Mutating a nanobody against a PEGA domain-containing protein

The target was a PEGA domain-containing protein from unclassified Candidatus Rokubacteria.

Target sequence, possibly a single domain: MAGYLRVVLRDAAGLDVPGGRILLDGDDHGATPDTIEATLGDHRLAVTCLDRTVEPESRHVYVVACRPENAPVKRFTAA

Starting nanobody, numbered sequentially: QVQLQESGGGLVQAGGSLRLSCAASEHIFSRSALGWFRQAPGKEREFVAAISRSGRTTYYADSVKGRFTISRDNAKRTQYLQMSSLKPEDTAVYYCAASLYSAVSKSQKLYQYWGQGTQVTVSS

Here is the predicted structure of the unmutated complex.
């Protein structure tokens, strides 16, 4: 069974921020927002955005099996 | 004008150590995550190590993990790659890179600035 993460990038007002890239263990997994597949277990998740500060810099996530529609949402904030 | 400049490459025997340096212009260094990539003859350029703009997050390629250490010195506007336990397989041109994406990435497409490269040759 596979695991999934829903990854979103918002500003302080809660609006979607364009230009976010999803980094899973440093590998580029495409643009936010998206639901990405991840192997089960420990990962380091980050979102980066050109010439913007994103908080947190990264998150440790422990991935468990789920359906894509049930993927936990991981939110990052652009400053 | 050269915005990133590597130094410290050379010939070293297997098992040896070498420290690469990369000086960067102020406006690149202060805004950037920093990385090292390498390319051996006939091979694609590959990720070696990266350090975030803040310095808090690092990644290493599996092939160098435990042997190489990336660091950054903000006062000198310089990043370093300390290489230990060198193997002939580490022979390559090493490139310093900088990314305006502040988080660390293994993907070379997220890096906007590149040095000219420095040769590291590890003899057996």
């Amino acid at each position: 069974m596979a695991g999934y993460l829903r990854v979103v990038l918002r500003d302080a007002a809660g609006l979607d921020v364009p230009g976010g890239r999803i980094l899973l263990d440093g590998d580029d997994h495409g643009a936010t927002p998206d639901t990405i597949e991840a192997t089960l277990g420990d990962h380091r998740l980050a979102v980066t955005c050109l010439d913007r500060t994103v908080e947190p810099e990264s998150r440790h996530v422990y991935v468990v099996a789920c359906r894509p529609e049930n993927a936990p949402v991981k939110r990052f904030t652009a400053a | 004008q050269v915005q990133l400049q590597e130094s410290g490459g050379g010939l070293v025997q297997a098992g040896g150590s070498l420290r690469l340096s990369c000086a960067a212009s102020e406006h690149i260094f202060s805004r950037s995550a920093l990385g090292w990539f390498r390319q051996a003859p006939g091979k694609e350029r590959e990720f070696v190590a990266a350090i975030s703009r803040s310095g808090r997050t690092t990644y290493y390629a599996d092939s160098v993990k435990g042997r190489f250490t990336i660091s950054r010195d903000n006062a000198k506007r310089t990043q370093y790659l300390q290489m230990s336990s060198l193997k002939p397989e580490d022979t390559a041109v090493y490139y310093c890179a900088a990314s305006l994406y502040s988080a660390v990435s293994k993907s070379q497409k997220l890096y906007q600035y590149w040095g000219q490269g420095t040769q590291v040759t590890v003899s057996s």

All structures and binding effects described here, however plausible, were computed rather than measured.

The first mutant changed binder Arg31 to Asp and Tyr59 to Phe. Arg31 had formed a salt bridge with target Asp51, and Tyr59 had rested against target Asp25 and Gly26. Placed in the template (the best design so far), the mutations shifted predicted binding very unfavorably. No reliable complex emerged, perhaps partly because Asp31 would repel target Asp51.

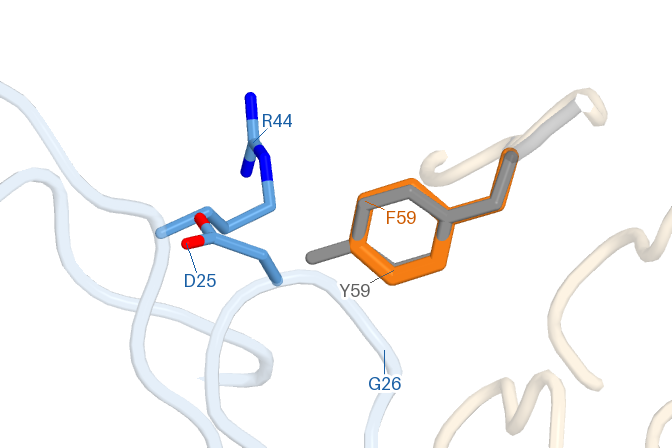
Tyr59 to Phe near target Asp25, Gly26 and Arg44, with the old side chain gray, the new one orange and target residues blue. These views use one predicted model apiece and draw its polar contacts as dashes; the text goes by what most predictions agree on, which may be fewer bonds.

Next came Ser102 to Met and Ser105 to Arg, in the binder's CDR3 loop. The Ser102 backbone had hydrogen-bonded to target Thr48, and Ser105 had touched target Leu23. Modelled affinity was far lower than the template's. The binder could not be placed confidently, possibly because the longer side chains lacked room.

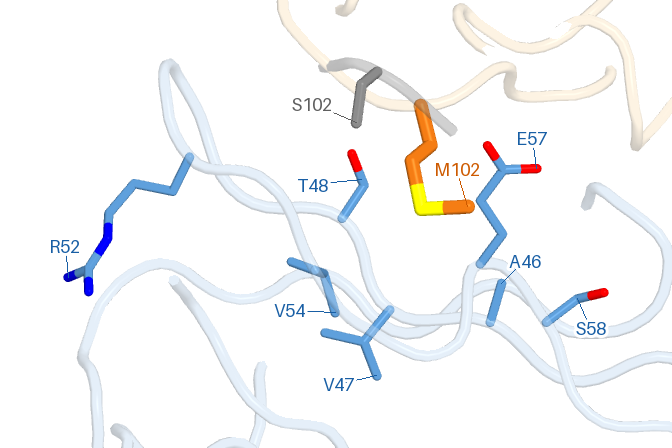
Ser102 to Met near target Thr48, Arg52 and Val54.

Arg31 to Lys and Ser52 to Gly altered the binder's CDR1 salt bridge partner for target Asp51 and a CDR2 hydrogen bond partner for target Glu57. With both introduced, the nanobody became a weaker binder in the prediction. Neither new residue held a steady contact, and bonds to target Thr53 and the Asp51 backbone vanished. Positive charge alone may not suffice at position 31.

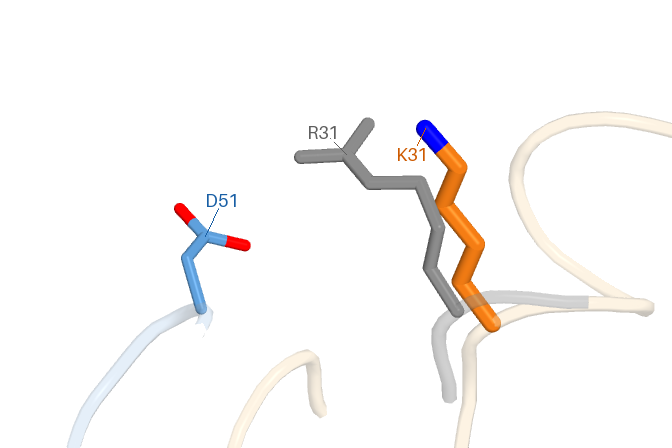
Arg31 to Lys near target Asp51.

Binder Ser52 to Leu was paired with Lys106 to Gln. The serine had bonded to target Glu57, the lysine to the backbone of target Asp25 and Gly26. In this mutant, predicted binding was greatly diminished. No dependable pose was found, though leucine's inability to replace a hydroxyl bond may have contributed.

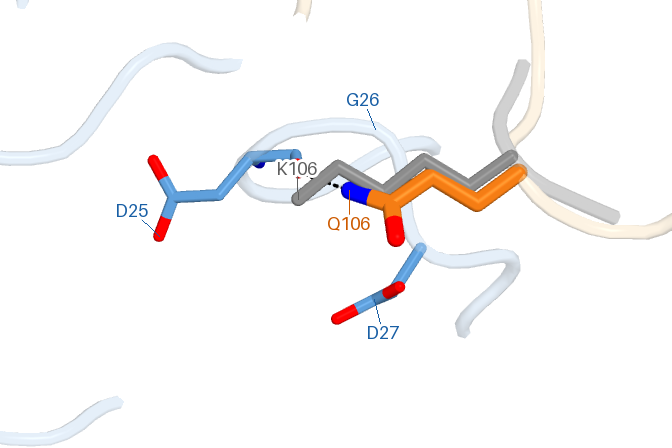
Lys106 to Gln near target Asp25, Gly26 and Asp27.

Binder Ser102 to Asp and Val104 to Ala followed. Ser102 had held target Thr48 through its backbone, while Val104 only grazed target Leu23 and Gly26. Bearing these substitutions, the binder was predicted to bind much more strongly, and it became the template. Asp102 added a side-chain hydrogen bond to target Thr48, Ala104 remained marginal, and binder Ser105 and Ser107 gained bonds to the target backbone at Gly26 and Asp28. The pair may have seated CDR3 better.

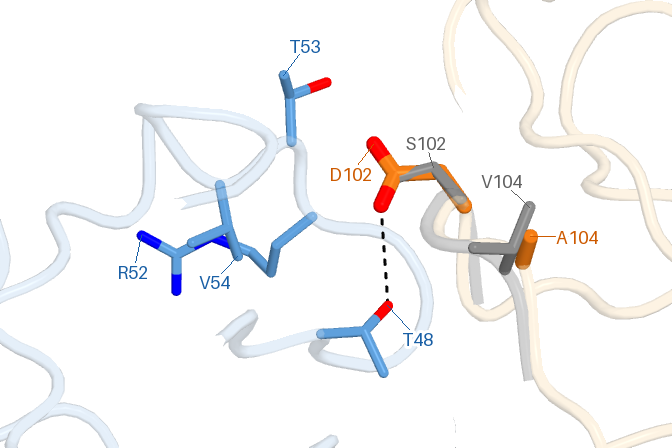
Ser102 to Asp and Val104 to Ala near target Thr48, Arg52, Thr53 and Val54.

Ser52 to Lys and Tyr59 to Asn replaced the binder hydroxyl bonded to target Glu57 and the ring lying on target Asp25 and Gly26. In the new template, they moved computed binding sharply downward. No trustworthy complex resulted, suggesting that a charge complementary to the glutamate could not make up for lost fit.

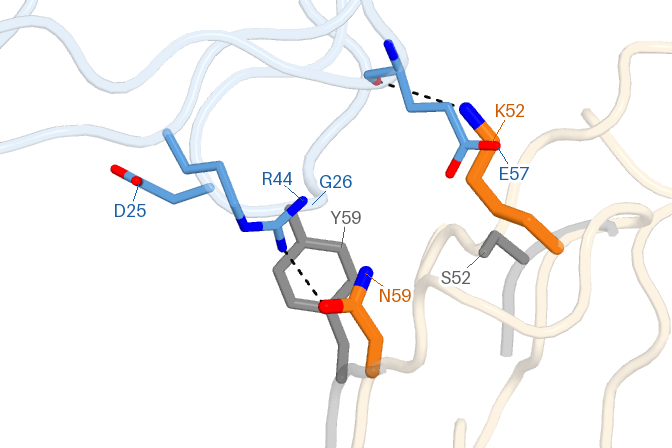
Tyr59 to Asn and Ser52 to Lys near target Asp25, Gly26, Arg44 and Glu57.

Binder Arg31 to Asn came with Tyr101 to Thr. Arg31 had paired with target Asp51, and Tyr101 had spanned target Arg21, Thr48, Cys49 and Leu50. Predicted affinity appeared lower than the template's. Asn31 made no lasting contact, Thr101 reached only target Thr48, and binder Asp102 and Ala103 lost their bonds to that threonine. Both replacements were probably too short to preserve the original contacts.

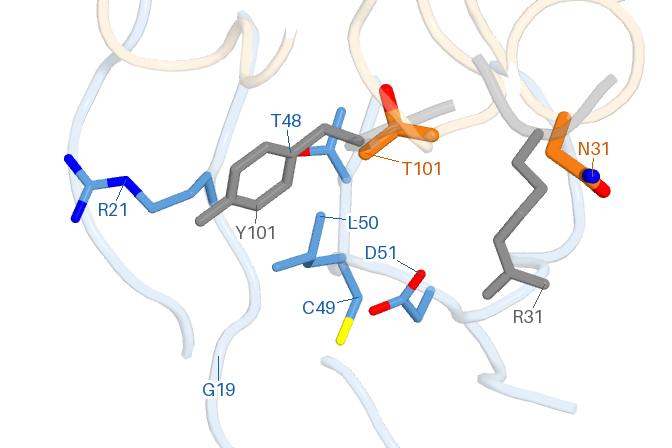
Tyr101 to Thr and Arg31 to Asn near target Arg21, Thr48, Leu50 and Asp51.

Tyr101 to Ile replaced the same broad ring, while Leu110 to Met changed a binder residue that skimmed target Arg21, Leu23 and Asp28. The modelled nanobody became neither appreciably tighter nor weaker as a binder, and the template was kept. Ile101 touched only target Thr48, and hydrogen bonds to that residue were lost, but Met110 settled against target Arg21, possibly compensating.

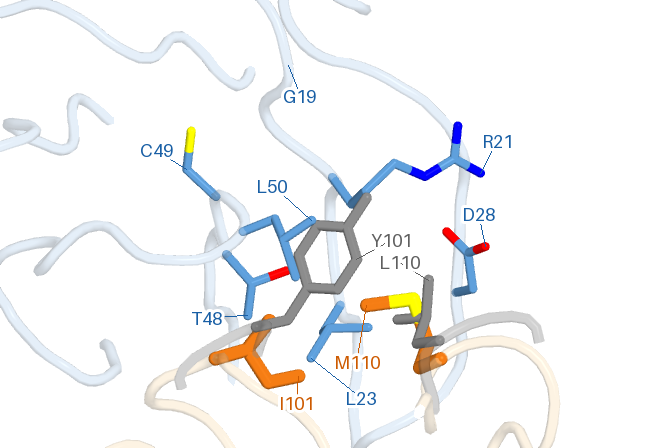
Tyr101 to Ile and Leu110 to Met near target Arg21, Leu23, Asp28 and Thr48.

Binder Leu100 to Val accompanied Ala103 to Val. Leu100 had touched target Leu50 and shared a backbone bond with target Asp51, while Ala103 had touched and bonded to target Thr48. Predicted binding was diminished. Both valines made packing contacts, but both backbone bonds disappeared. Branching so near the main chain may have disturbed the loop's alignment.

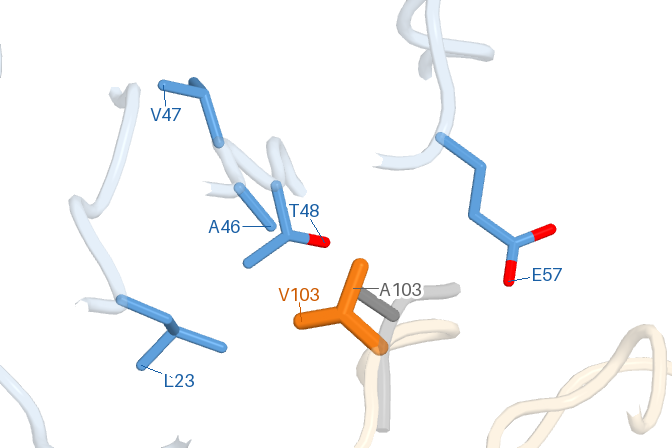
Ala103 to Val near target Leu23, Ala46 and Thr48.

Arg31 to Tyr and Tyr101 to Trp changed the binder's partner for target Asp51 and its ring over target Arg21 and Thr48 through Leu50. With these substitutions, the binder was expected to bind far less strongly. Trp101 kept the ring's contacts, but Tyr31 found no stable partner, and binder Ala103 and Ser105 lost interactions with target Thr48 and Leu23. The missing salt bridge, the added bulk or both could be responsible.

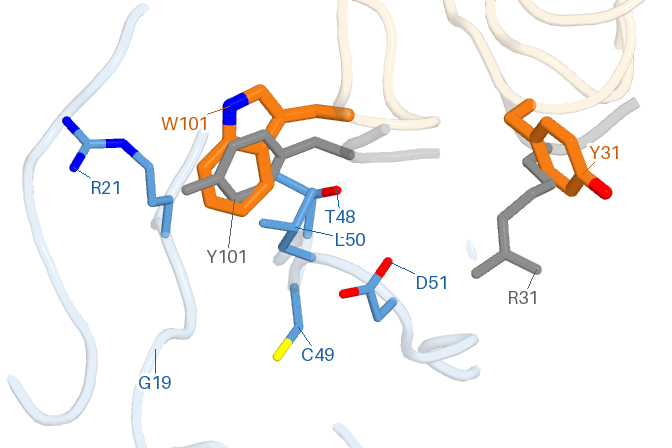
Tyr101 to Trp and Arg31 to Tyr near target Arg21, Thr48, Leu50 and Asp51.

Binder Thr57 to Asp was combined with Lys109 to Asn. Thr57 had bonded to target Glu57, and Lys109 had formed a salt bridge with target Asp28 close to target Arg21. The pair left predicted binding about as tight, and the template stayed. Asp57 gained a salt bridge to target Arg44 and a bond to target Ser58 but sat near the like-charged target Glu57, while Asn109 scarcely reached target Asp28. Gains and losses plausibly cancelled.

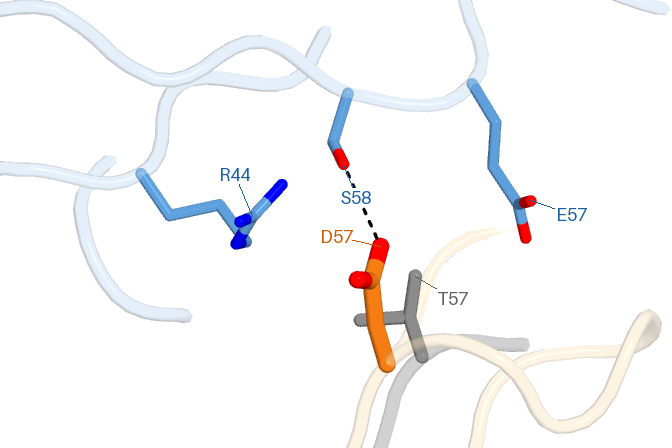
Thr57 to Asp near target Arg44, Glu57 and Ser58.

Tyr59 to Phe and Lys106 to Gly changed two binder residues that contacted target Asp25 and Gly26. They left the modelled binder holding the target much less tightly. Phe59 retained its packing and also touched target Arg44, whereas Gly106 kept only the backbone bond to target Gly26. This pointed toward the lost lysine side chain, although neither mutation was tested alone.

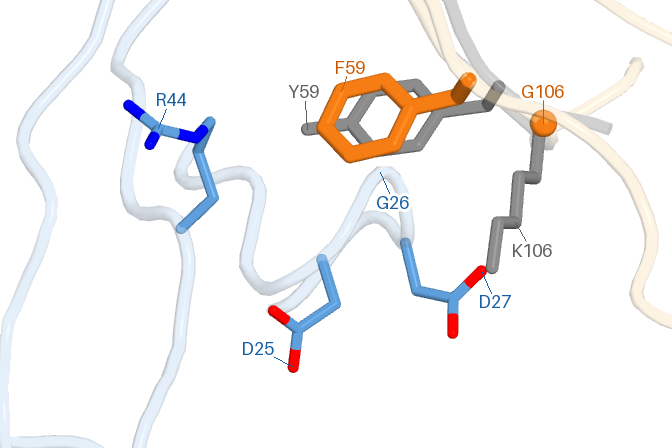
Tyr59 to Phe and Lys106 to Gly near target Asp25, Gly26 and Arg44.

Binder Ser105 to Tyr came with Leu110 to Ser. Ser105 had touched target Leu23 and bonded to target Gly26, while Leu110 had made only glancing contacts. Placed in the template, the pair shifted predicted binding very unfavorably. The complex could not be modelled with confidence, perhaps because tyrosine was too large for the serine's niche.

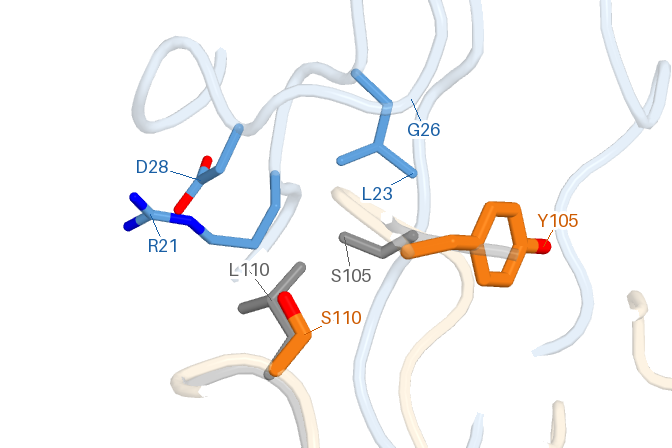
Ser105 to Tyr and Leu110 to Ser, laid onto the template's pose, near target Arg21, Leu23, Gly26 and Asp28.

Ser52 to Asp and Ser107 to His replaced binder serines bonded to target Glu57 and the target Asp28 backbone, respectively. Computed affinity was far below the template's. His107 kept its bond and added contacts with target Asp27, but Asp52 lay near target Glu57, and binder Thr57 and Arg31 lost their hydrogen bond and salt bridge. Repulsion between the two acids was a likely cause.

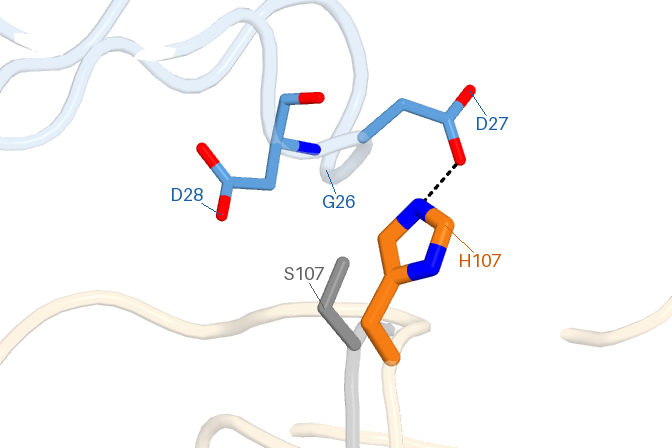
Ser107 to His near target Gly26, Asp27 and Asp28.

Binder Ser107 to Thr and Lys109 to Ser both involved target Asp28, which the serine had hydrogen-bonded and the lysine had salt-bridged. Once they were introduced, the nanobody became a tighter predicted binder and the new template. Thr107 kept the bond and added packing against target Asp28, while Ser109 made no steady contact. The extra methyl group, relief of repulsion from target Arg21, or both may have outweighed the lost bridge.

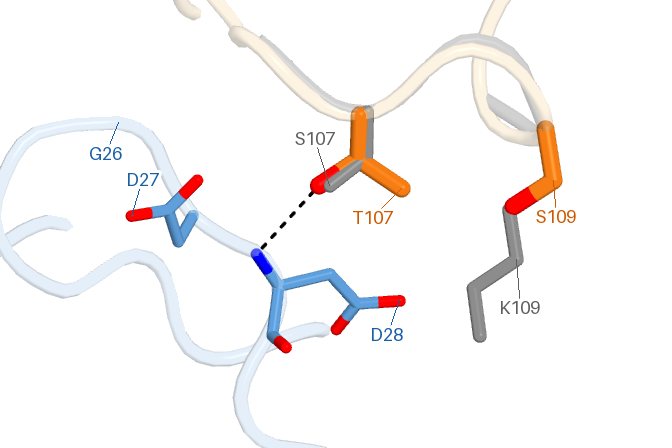
Ser107 to Thr and Lys109 to Ser near target Gly26, Asp27 and Asp28.

Ser30 to Thr and Ala33 to Ser altered two CDR1 residues with no persistent target contact. Predicted binding was enhanced, and this mutant became the template. Neither new residue engaged the target, although binder Thr57 gained a backbone bond to target Glu57. Direct contacts did not explain the gain, which may have reflected loop shape.

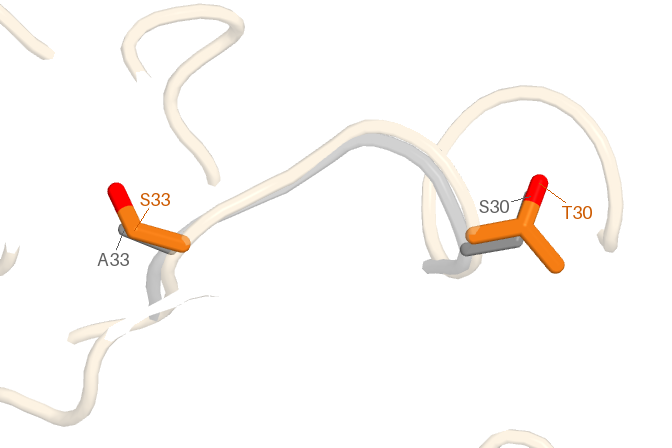
Ser30 to Thr and Ala33 to Ser, with no target residue close enough to draw.

Binder Ser54 to Leu was joined by Ala103 to Asp. Ser54 had bonded to target Glu57, and Ala103 to target Thr48. Bearing both, the binder was predicted to bind less strongly. Asp103 formed a salt bridge with target Arg44, but Leu54 held no contact, and neighboring CDR2 bonds to target Glu57 and Thr53 were lost. Loosening that network probably cost more than the new contacts returned.

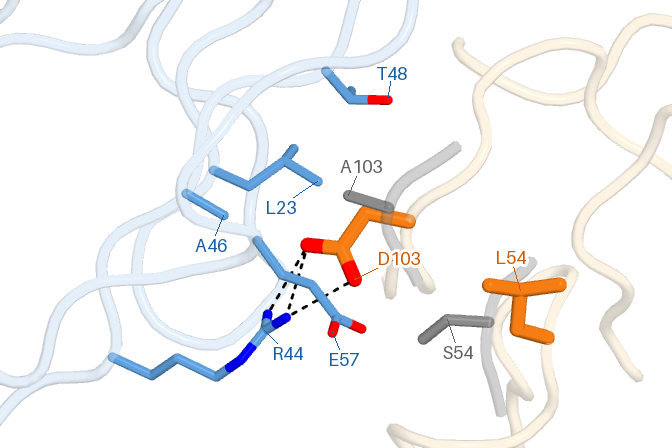
Ala103 to Asp and Ser54 to Leu near target Leu23, Arg44, Thr48 and Glu57.

Asp102 to Ser and Ala104 to Val restored two starting binder residues. In this template, Asp102 had bonded to target Thr48 and the target Val54 backbone, while Ala104 brushed target Leu23 and Gly26. The reversal left predicted binding much less tight. Ser102 kept only its backbone bond, and Val104 remained peripheral. The aspartate's side-chain bonds seemed the likelier explanation, but these two substitutions were never separated.

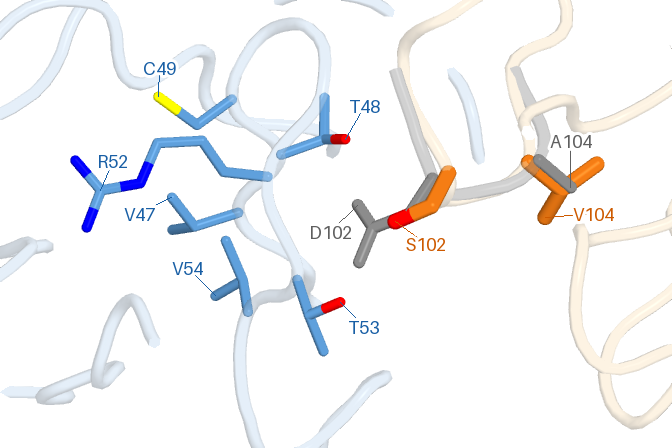
Asp102 to Ser and Ala104 to Val near target Thr48, Arg52 and Val54.

The best design carried Ser30 to Thr, Ala33 to Ser, Ser102 to Asp, Val104 to Ala, Ser107 to Thr and Lys109 to Ser. It had a confidently modelled interface and far better predicted binding than the start.

Final sequence: QVQLQESGGGLVQAGGSLRLSCAASEHIFTRSSLGWFRQAPGKEREFVAAISRSGRTTYYADSVKGRFTISRDNAKRTQYLQMSSLKPEDTAVYYCAASLYDAASKTQSLYQYWGQGTQVTVSS

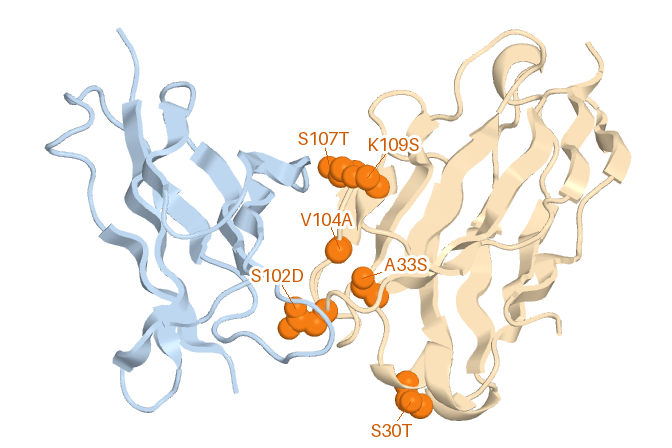
The final complex, with the target pale blue, the binder pale orange and the mutated side chains as orange spheres.

Because mutations came in pairs, preferences at single positions remained inferences. The predictions favored a CDR3 hydrogen-bonded to two target stretches: Leu100, Asp102 and Ala103 held the region from target Thr48 to Val54, while Ser105, Lys106 and Thr107 held target Asp25 to Asp28. Small residues suited binder positions 103 to 105, and Lys109 was dispensable. Binder Tyr59 and Tyr101 supplied broad packing, although Ile101 was tolerated alongside Met110.

Elsewhere, the predictions favored binder Arg31 opposite target Asp51, serines at 52 and 54 around target Glu57, and Thr30 with Ser33 away from direct contact. They disfavored mutants that replaced Arg31, Ser52 or Lys106, put valines at binder positions 100 and 103, or added bulk at 54 or 105.